# Editing a nanobody against acylphosphatase

A surface that mixes opposite charges with nonpolar patches poses a chemical problem: a binder must cover the greasy groups without stranding a charge away from water. The target here, acylphosphatase, presents such a site, with lysines, glutamates and aliphatic side chains on a helix beside a strand bearing a tryptophan. All structures and binding outcomes below are computed, and none has been measured.

Target sequence: MLLIINRLTYQQKTSTMKRLHIYVSGIVQGVFFRQSTLTKAKEFGIYGWVKNLRDGGVEIVCEGDEESLKKMAIWCKKGPDGAFVSGIDVQWEDFKNEFKKFQINY

Starting nanobody: QVQLVQSGGGLVQAGGSLRLSCAASVRIDSDFIMGWYRQAPGKQRELVADILGDDITAYADSGKGRFTISRDNAKNTVYLQMNRLKPEDTAVYYCHARIFGGDDVSAWGQGTQVTVSS

Structure prediction before any mutation:
Amino acid sequence: MLLIINRLTYQQKTSTMKRLHIYVSGIVQGVFFRQSTLTKAKEFGIYGWVKNLRDGGVEIVCEGDEESLKKMAIWCKKGPDGAFVSGIDVQWEDFKNEFKKFQINY
Amino acid sequence: QVQLVQSGGGLVQAGGSLRLSCAASVRIDSDFIMGWYRQAPGKQRELVADILGDDITAYADSGKGRFTISRDNAKNTVYLQMNRLKPEDTAVYYCHARIFGGDDVSAWGQGTQVTVSS
Repeated sequence: MLLIINRLTYQQKTSTMKRLHIYVSGIVQGVFFRQSTLTKAKEFGIYGWVKNLRDGGVEIVCEGDEESLKKMAIWCKKGPDGAFVSGIDVQWEDFKNEFKKFQINY
Repeated sequence: QVQLVQSGGGLVQAGGSLRLSCAASVRIDSDFIMGWYRQAPGKQRELVADILGDDITAYADSGKGRFTISRDNAKNTVYLQMNRLKPEDTAVYYCHARIFGGDDVSAWGQGTQVTVSS
């Protein structure tokens, strides 16, 4: 019974591990967006990266618990106090278990 | 206590369209995350589309560009418009709701069969 419960709990946890790809546009560079995203990722317990794009946007790729990823996307719509987010594109992708930390990429 | 009642679905030929509906027993506001999942026989339930907060829509790759999630707050209803349906879209579709940021209170709809014939 305990082993069966653990396998079901593990299967549910694994099935909820997801990958989210986020593009943010607006006045989102030079406003501590990347640093704030790192702080939120640590708060939510998710791994991945954030970087500035050449077009002025910010790109985030993150993996973790589905609920935590949804929290990240909602936060990115607002951004830190200096930001004005004019658009957000959010895509669910297959979980790759690619990341062991959250980092800022350049 | 949230109850979700689904409608829509059925049998459709490939290339056709269906609209799924999910009516909630309580007021749906920005504290709810609403979404659609599907489960084909022998497969795990997978996310199809979410509405996060008021206006953030997120789509899984399998239905991106073909599926549109929307909500009507006056009717407490979330919709999934499915266009250009493929046999691979055949599954039981489930609506899901939970409260963002609080203790997890969640509900699943009863499921709606979608069958796409080639």

Numbering is sequential along each chain rather than by an antibody scheme. The target's helix contributes E66, E67, K70, K71, A73, I74 and K77, and its strand V90, Q91 and W92. Each step edits the parent sequence, the best nanobody so far, and is compared with it.

## 1. T57K

With T57K in CDR2, predicted binding is weaker. Threonine only grazes target V90, and the lysine variant has no reliable pose. That marginal contact does not explain the loss. The parent sequence stays.

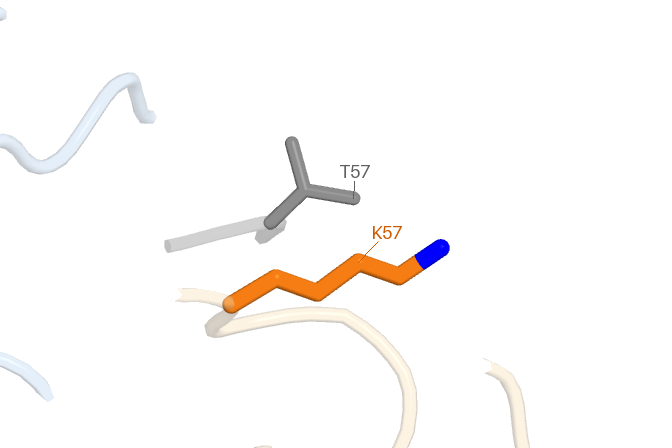
T57K, with no target residue close enough to draw; close-ups show old side chains in gray, new ones in orange and target residues in blue. Each close-up shows one of several predicted models, with close polar atoms joined by dashes; the text follows the consensus of the predictions, so the two can differ.

## 2. T57K, R98Y

Pairing T57K with R98Y in CDR3 makes the modelled interaction stronger. R98 lies against target E67 and K70, close to the lysine's like charge. In a shifted pose, Y98 rests on E67 and K71, binder I33 gains target I74, and K57 merely brushes V90. Since T57K alone is unfavorable, the gain points to R98Y, probably through relief of charge repulsion. Both edits are carried forward.

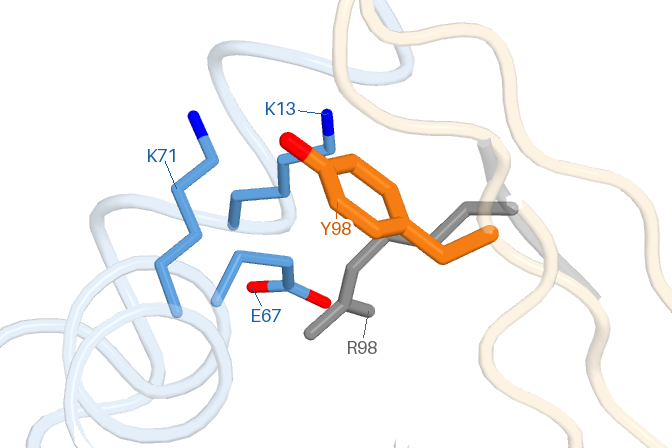
R98Y with target K13, E67 and K71, the old binder laid onto the new pose.

## 3. I33Q, Y59L, D103N

Computed binding goes down sharply with I33Q (CDR1), Y59L (CDR2) and D103N (CDR3), and no dependable pose remains. In the parent sequence, I33 covers target K70 and I74, Y59 hydrogen-bonds backbone to backbone with target W92, and D103 has no steady partner. A polar amide may suit the nonpolar contact poorly, but the edits cannot be separated. None is kept.

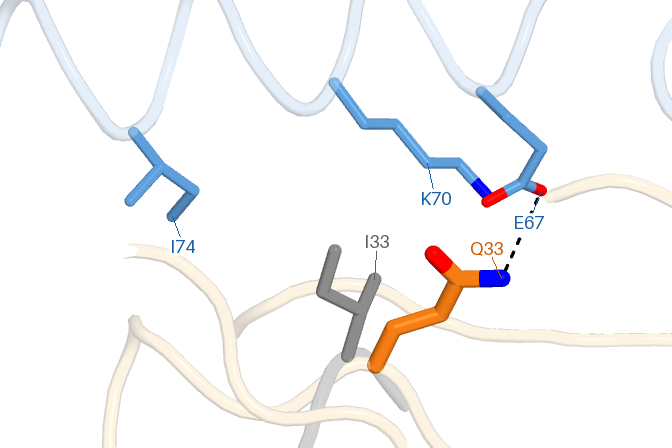
I33Q with target E67, K70 and I74.

## 4. D50K, F100M

The variant with D50K (CDR2) and F100M (CDR3) is far inferior by the score and is discarded. D50 forms a salt bridge with target K70, while F100 lies on K71 and I74. The new pose is uncertain, but lysine would plausibly turn attraction into repulsion, and methionine gives up a broad, rigid ring.

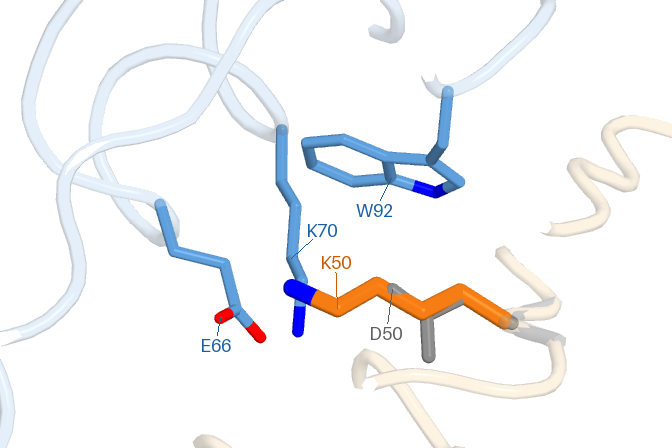
D50K with target E66, K70 and W92, laid onto the earlier pose.

## 5. L52D, I56M

After the CDR2 edits L52D and I56M, predicted binding is much weaker, so both are dropped. L52 covers target K70 and I74, and I56 meets K77, I88 and V90. The variant has no settled placement. Aspartate could pair with a lysine, but burying it against I74 is probably costly; methionine's share is unknown.

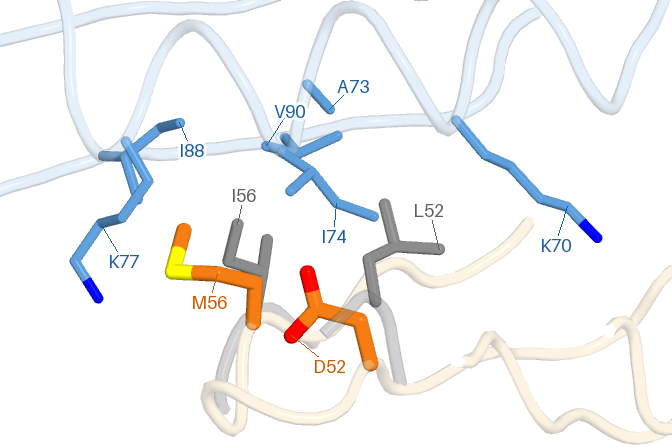
L52D and I56M with target K70, I74, K77 and V90, laid onto the earlier pose.

## 6. D50Y, A58D, Y59H

Combining D50Y, A58D and Y59H in CDR2 leaves the modelled interaction far weaker, without a trustworthy pose. Tyrosine cannot reproduce the salt bridge to target K70, and aspartate puts a charge where A58 touches target V90. Either could be responsible, as could replacing Y59, the backbone partner of target W92. The parent sequence stands.

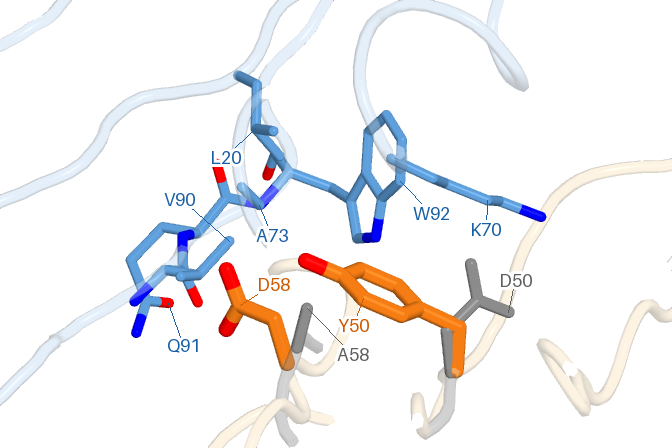
D50Y and A58D with target K70, V90 and W92, laid onto the earlier pose.

## 7. G53L, Y59F

G53L and Y59F, both in CDR2, send computed binding down. Leucine packs against target I74, which glycine hardly reaches, and F59 retains the backbone bond to W92. The pose shifts: binder I56 gains I74, and Y98 and F100 engage K70. Meanwhile, binder I33 loses I74, and framework Y37 loses its packing on E66 and hydrogen bond to K70. The exchange appears unfavorable overall, and neither edit is retained.

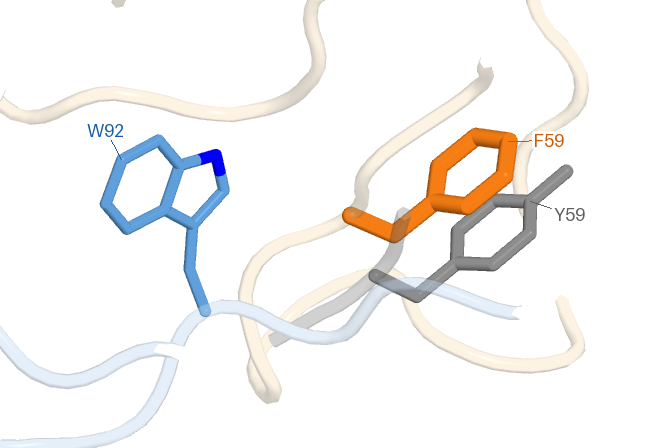
Y59F with target W92.

## 8. D55Y, Y59G

For D55Y with Y59G in CDR2, predicted binding is much weaker and the pose is unresolved. Tyrosine removes the charge that pairs D55 with target K77. Glycine could still bond through its backbone to target W92, but its flexibility may loosen that segment. Both edits are set aside.

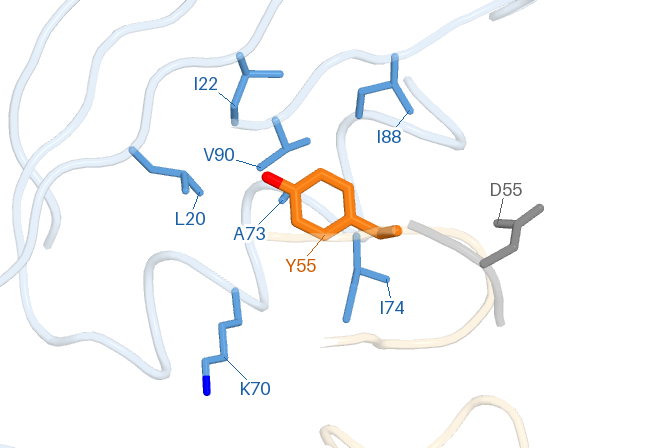
D55Y with target residues including A73, I74 and V90, laid onto the earlier pose.

## 9. L52F, Y59W, D104R

A variant carrying L52F and Y59W (CDR2) with D104R (CDR3) is superior by the score and becomes the parent sequence. F52 adds target A73 to leucine's contacts with K70 and I74, and W59 extends the backbone bonding from W92 to V90. R104 gives up aspartate's salt bridge to target K71 and only skims Y10.

As the pose moves, binder I56 gains I74 and Y98 and F100 engage K70, while I33 leaves I74 and Y37 leaves E66. Similar changes accompany a loss in step 7, so fuller helix coverage and strand pairing are likelier explanations, although no edit is isolated.

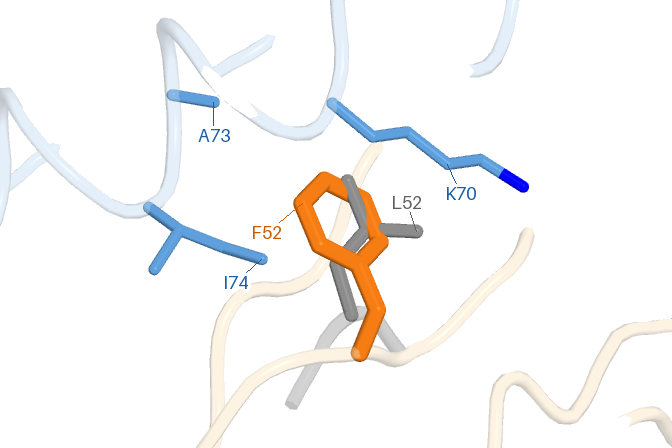
L52F with target K70, A73 and I74, the old binder laid onto the new pose.

## 10. D50E, G53E

The modelled interaction gets much weaker with D50E and G53E in CDR2. E50 preserves the salt bridge to target K70, the hydrogen bond to W92 and the proximity to E66's like charge. E53 presses on target I74, which glycine scarcely touches. Binder D55 regains its salt bridge to K77, but F52 loses K70. Crowding and a carboxylate on a nonpolar patch may outweigh the restored ion pair. Neither edit survives.

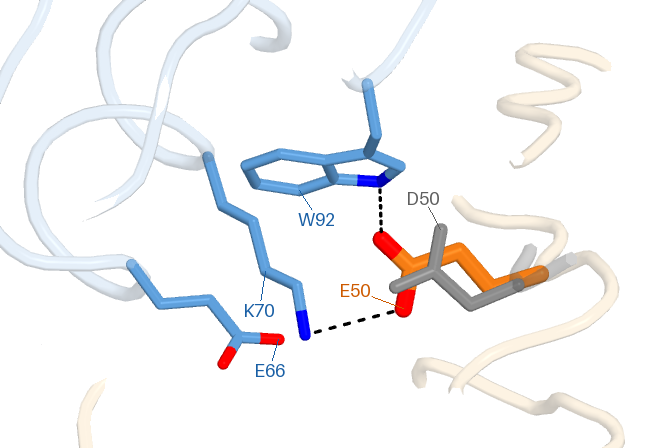
D50E with target E66, K70 and W92.

## 11. F32W, W59Y

Computed binding goes up with F32W (CDR1) and W59Y (CDR2), and both are adopted. Position 32 has no steady target contact either way. Y59 keeps the backbone bonds to target V90 and W92, so these do not require tryptophan. Elsewhere, binder D50 gains packing on W92 and framework K64 forms a salt bridge with target D89, suggesting an indirect benefit.

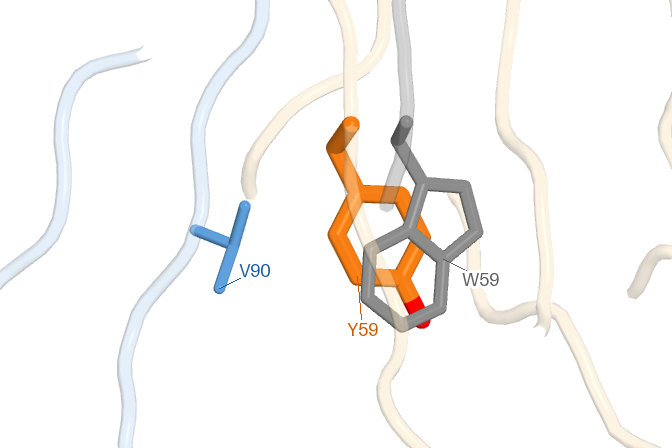
W59Y with target V90.

## 12. F52K, I56V

F52K and I56V in CDR2 prove far inferior by the score, with no credible pose, and are abandoned. F52 spans target K70, A73 and I74, while I56 contacts I74 and K77. Lysine would bring positive charge onto a nonpolar patch flanked by lysines, and the shorter valine may reach less of it.

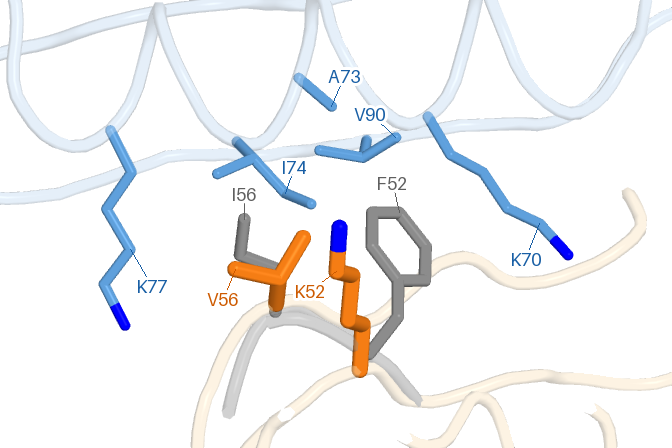
F52K and I56V with target K70, A73, I74 and K77, laid onto the earlier pose.

## 13. A58F, D103G

With A58F (CDR2) and D103G (CDR3), computed binding goes down steeply and the placement becomes uncertain. A58 fits against target V90 and W92, where a phenyl ring may not have room. D103 lacks a stable contact, though glycine could alter its loop. The parent sequence is unchanged.

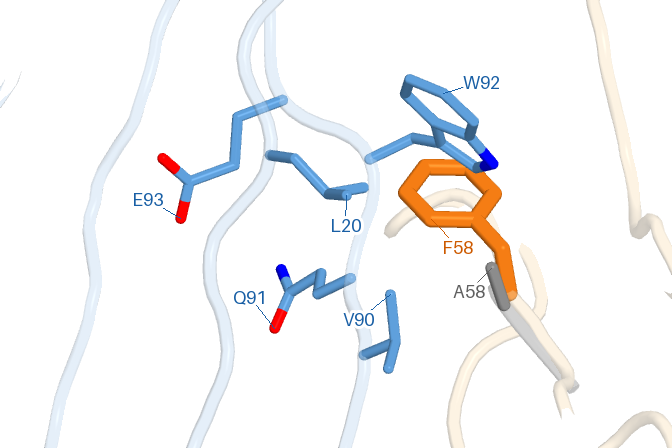
A58F with target V90, Q91 and W92, laid onto the earlier pose.

## 14. I33V

Under the single CDR1 edit I33V, predicted binding is stronger. Both side chains pack against target K70, so the contacts do not explain the gain. Valine may fit more easily beside the lysine's aliphatic stem while remaining nonpolar. The edit is carried forward.

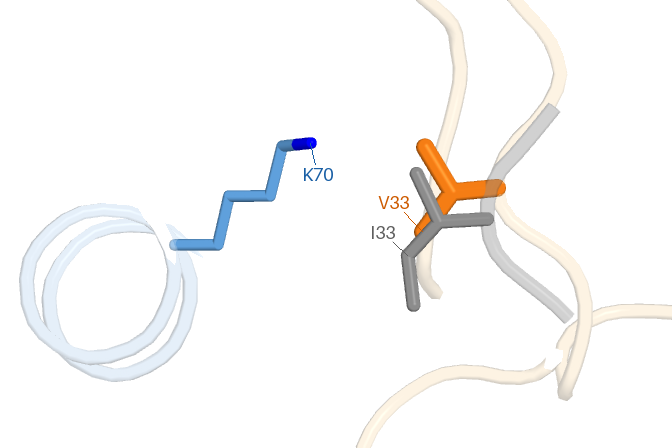
I33V with target K70.

## 15. V33I, F52L, A58N

Restoring earlier residues through V33I (CDR1) and F52L (CDR2), together with A58N (CDR2), makes the modelled interaction far weaker. No firm pose emerges. V33 and F52 cover the target helix around K70, and A58 touches V90 and W92. Since isoleucine and leucine both occur in well-placed earlier designs, suspicion falls on the larger, polar asparagine, though the reversions may contribute. None is kept.

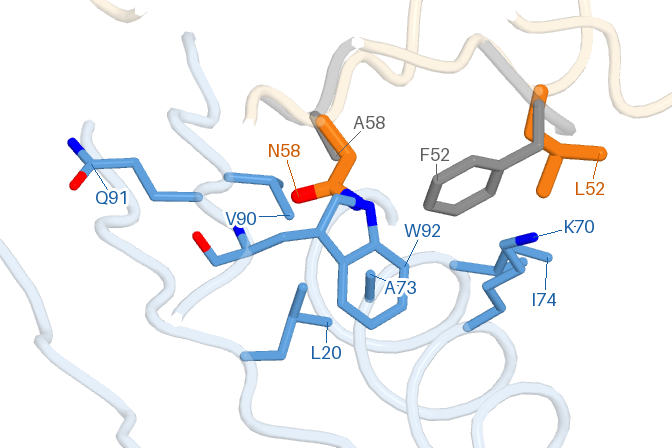
F52L and A58N with target K70, I74, V90 and W92, laid onto the earlier pose.

## 16. F52Y

F52Y alone, in CDR2, leaves predicted binding much weaker. Tyrosine touches the same target residues as phenylalanine, K70, A73 and I74, so the contacts give no direct explanation. The added hydroxyl may be crowded or buried without a partner. F52 stays.

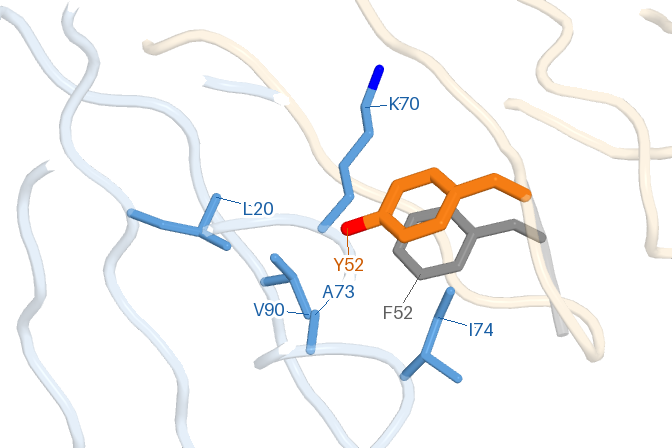
F52Y with target L20, K70, A73, I74 and V90.

## 17. D54S, I56E

The CDR2 pair D54S and I56E is far inferior by the score and yields no reliable pose. D54 makes a backbone hydrogen bond with target K77, which serine could in principle retain. I56 covers A73, I74 and K77, and a glutamate there probably pays heavily for leaving water, despite the nearby lysine. Neither edit is taken up.

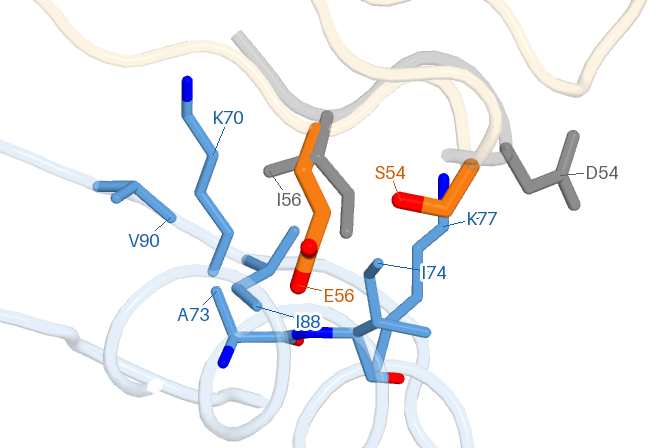
D54S and I56E with target A73, I74 and K77, laid onto the earlier pose.

## What the target favors

The best design comes from step 14 and differs from the start by F32W, I33V, L52F, T57K, R98Y and D104R. Its predicted binding is far stronger, and its interface is modelled with confidence.

Final nanobody: QVQLVQSGGGLVQAGGSLRLSCAASVRIDSDWVMGWYRQAPGKQRELVADIFGDDIKAYADSGKGRFTISRDNAKNTVYLQMNRLKPEDTAVYYCHAYIFGGDRVSAWGQGTQVTVSS

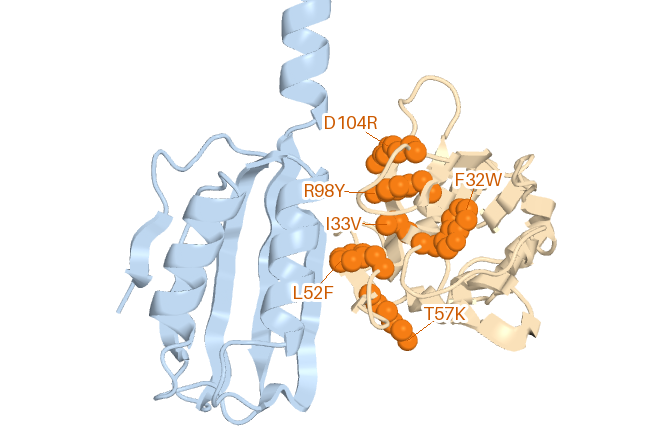
The final complex, with the target pale blue, the binder pale orange and side chains that differ from the start as orange spheres.

On the target helix, the predictions favor nonpolar cover, including over the lysine stems. Binder V33 lies on K70, F52 on K70, A73 and I74, I56 on A73, I74 and K77, and F100 on E67, K70, K71 and I74. Target K70 also takes a salt bridge from binder D50 and a hydrogen bond from Y98, where a neutral ring fares better than arginine. Binder D54 adds a backbone hydrogen bond with K77.

Along the target strand, they favor a small A58 against V90 and W92, and backbone pairing with those residues from an aromatic position 59. Binder L47 and D50 also rest on W92, and K64 hydrogen-bonds to Q91.

The clearest thing to avoid is a hydroxyl on the ring at binder position 52. Combined edits also argue, less directly, against charge at 52 or 56, side chains at 53, anything larger than alanine at 58, and replacing D50.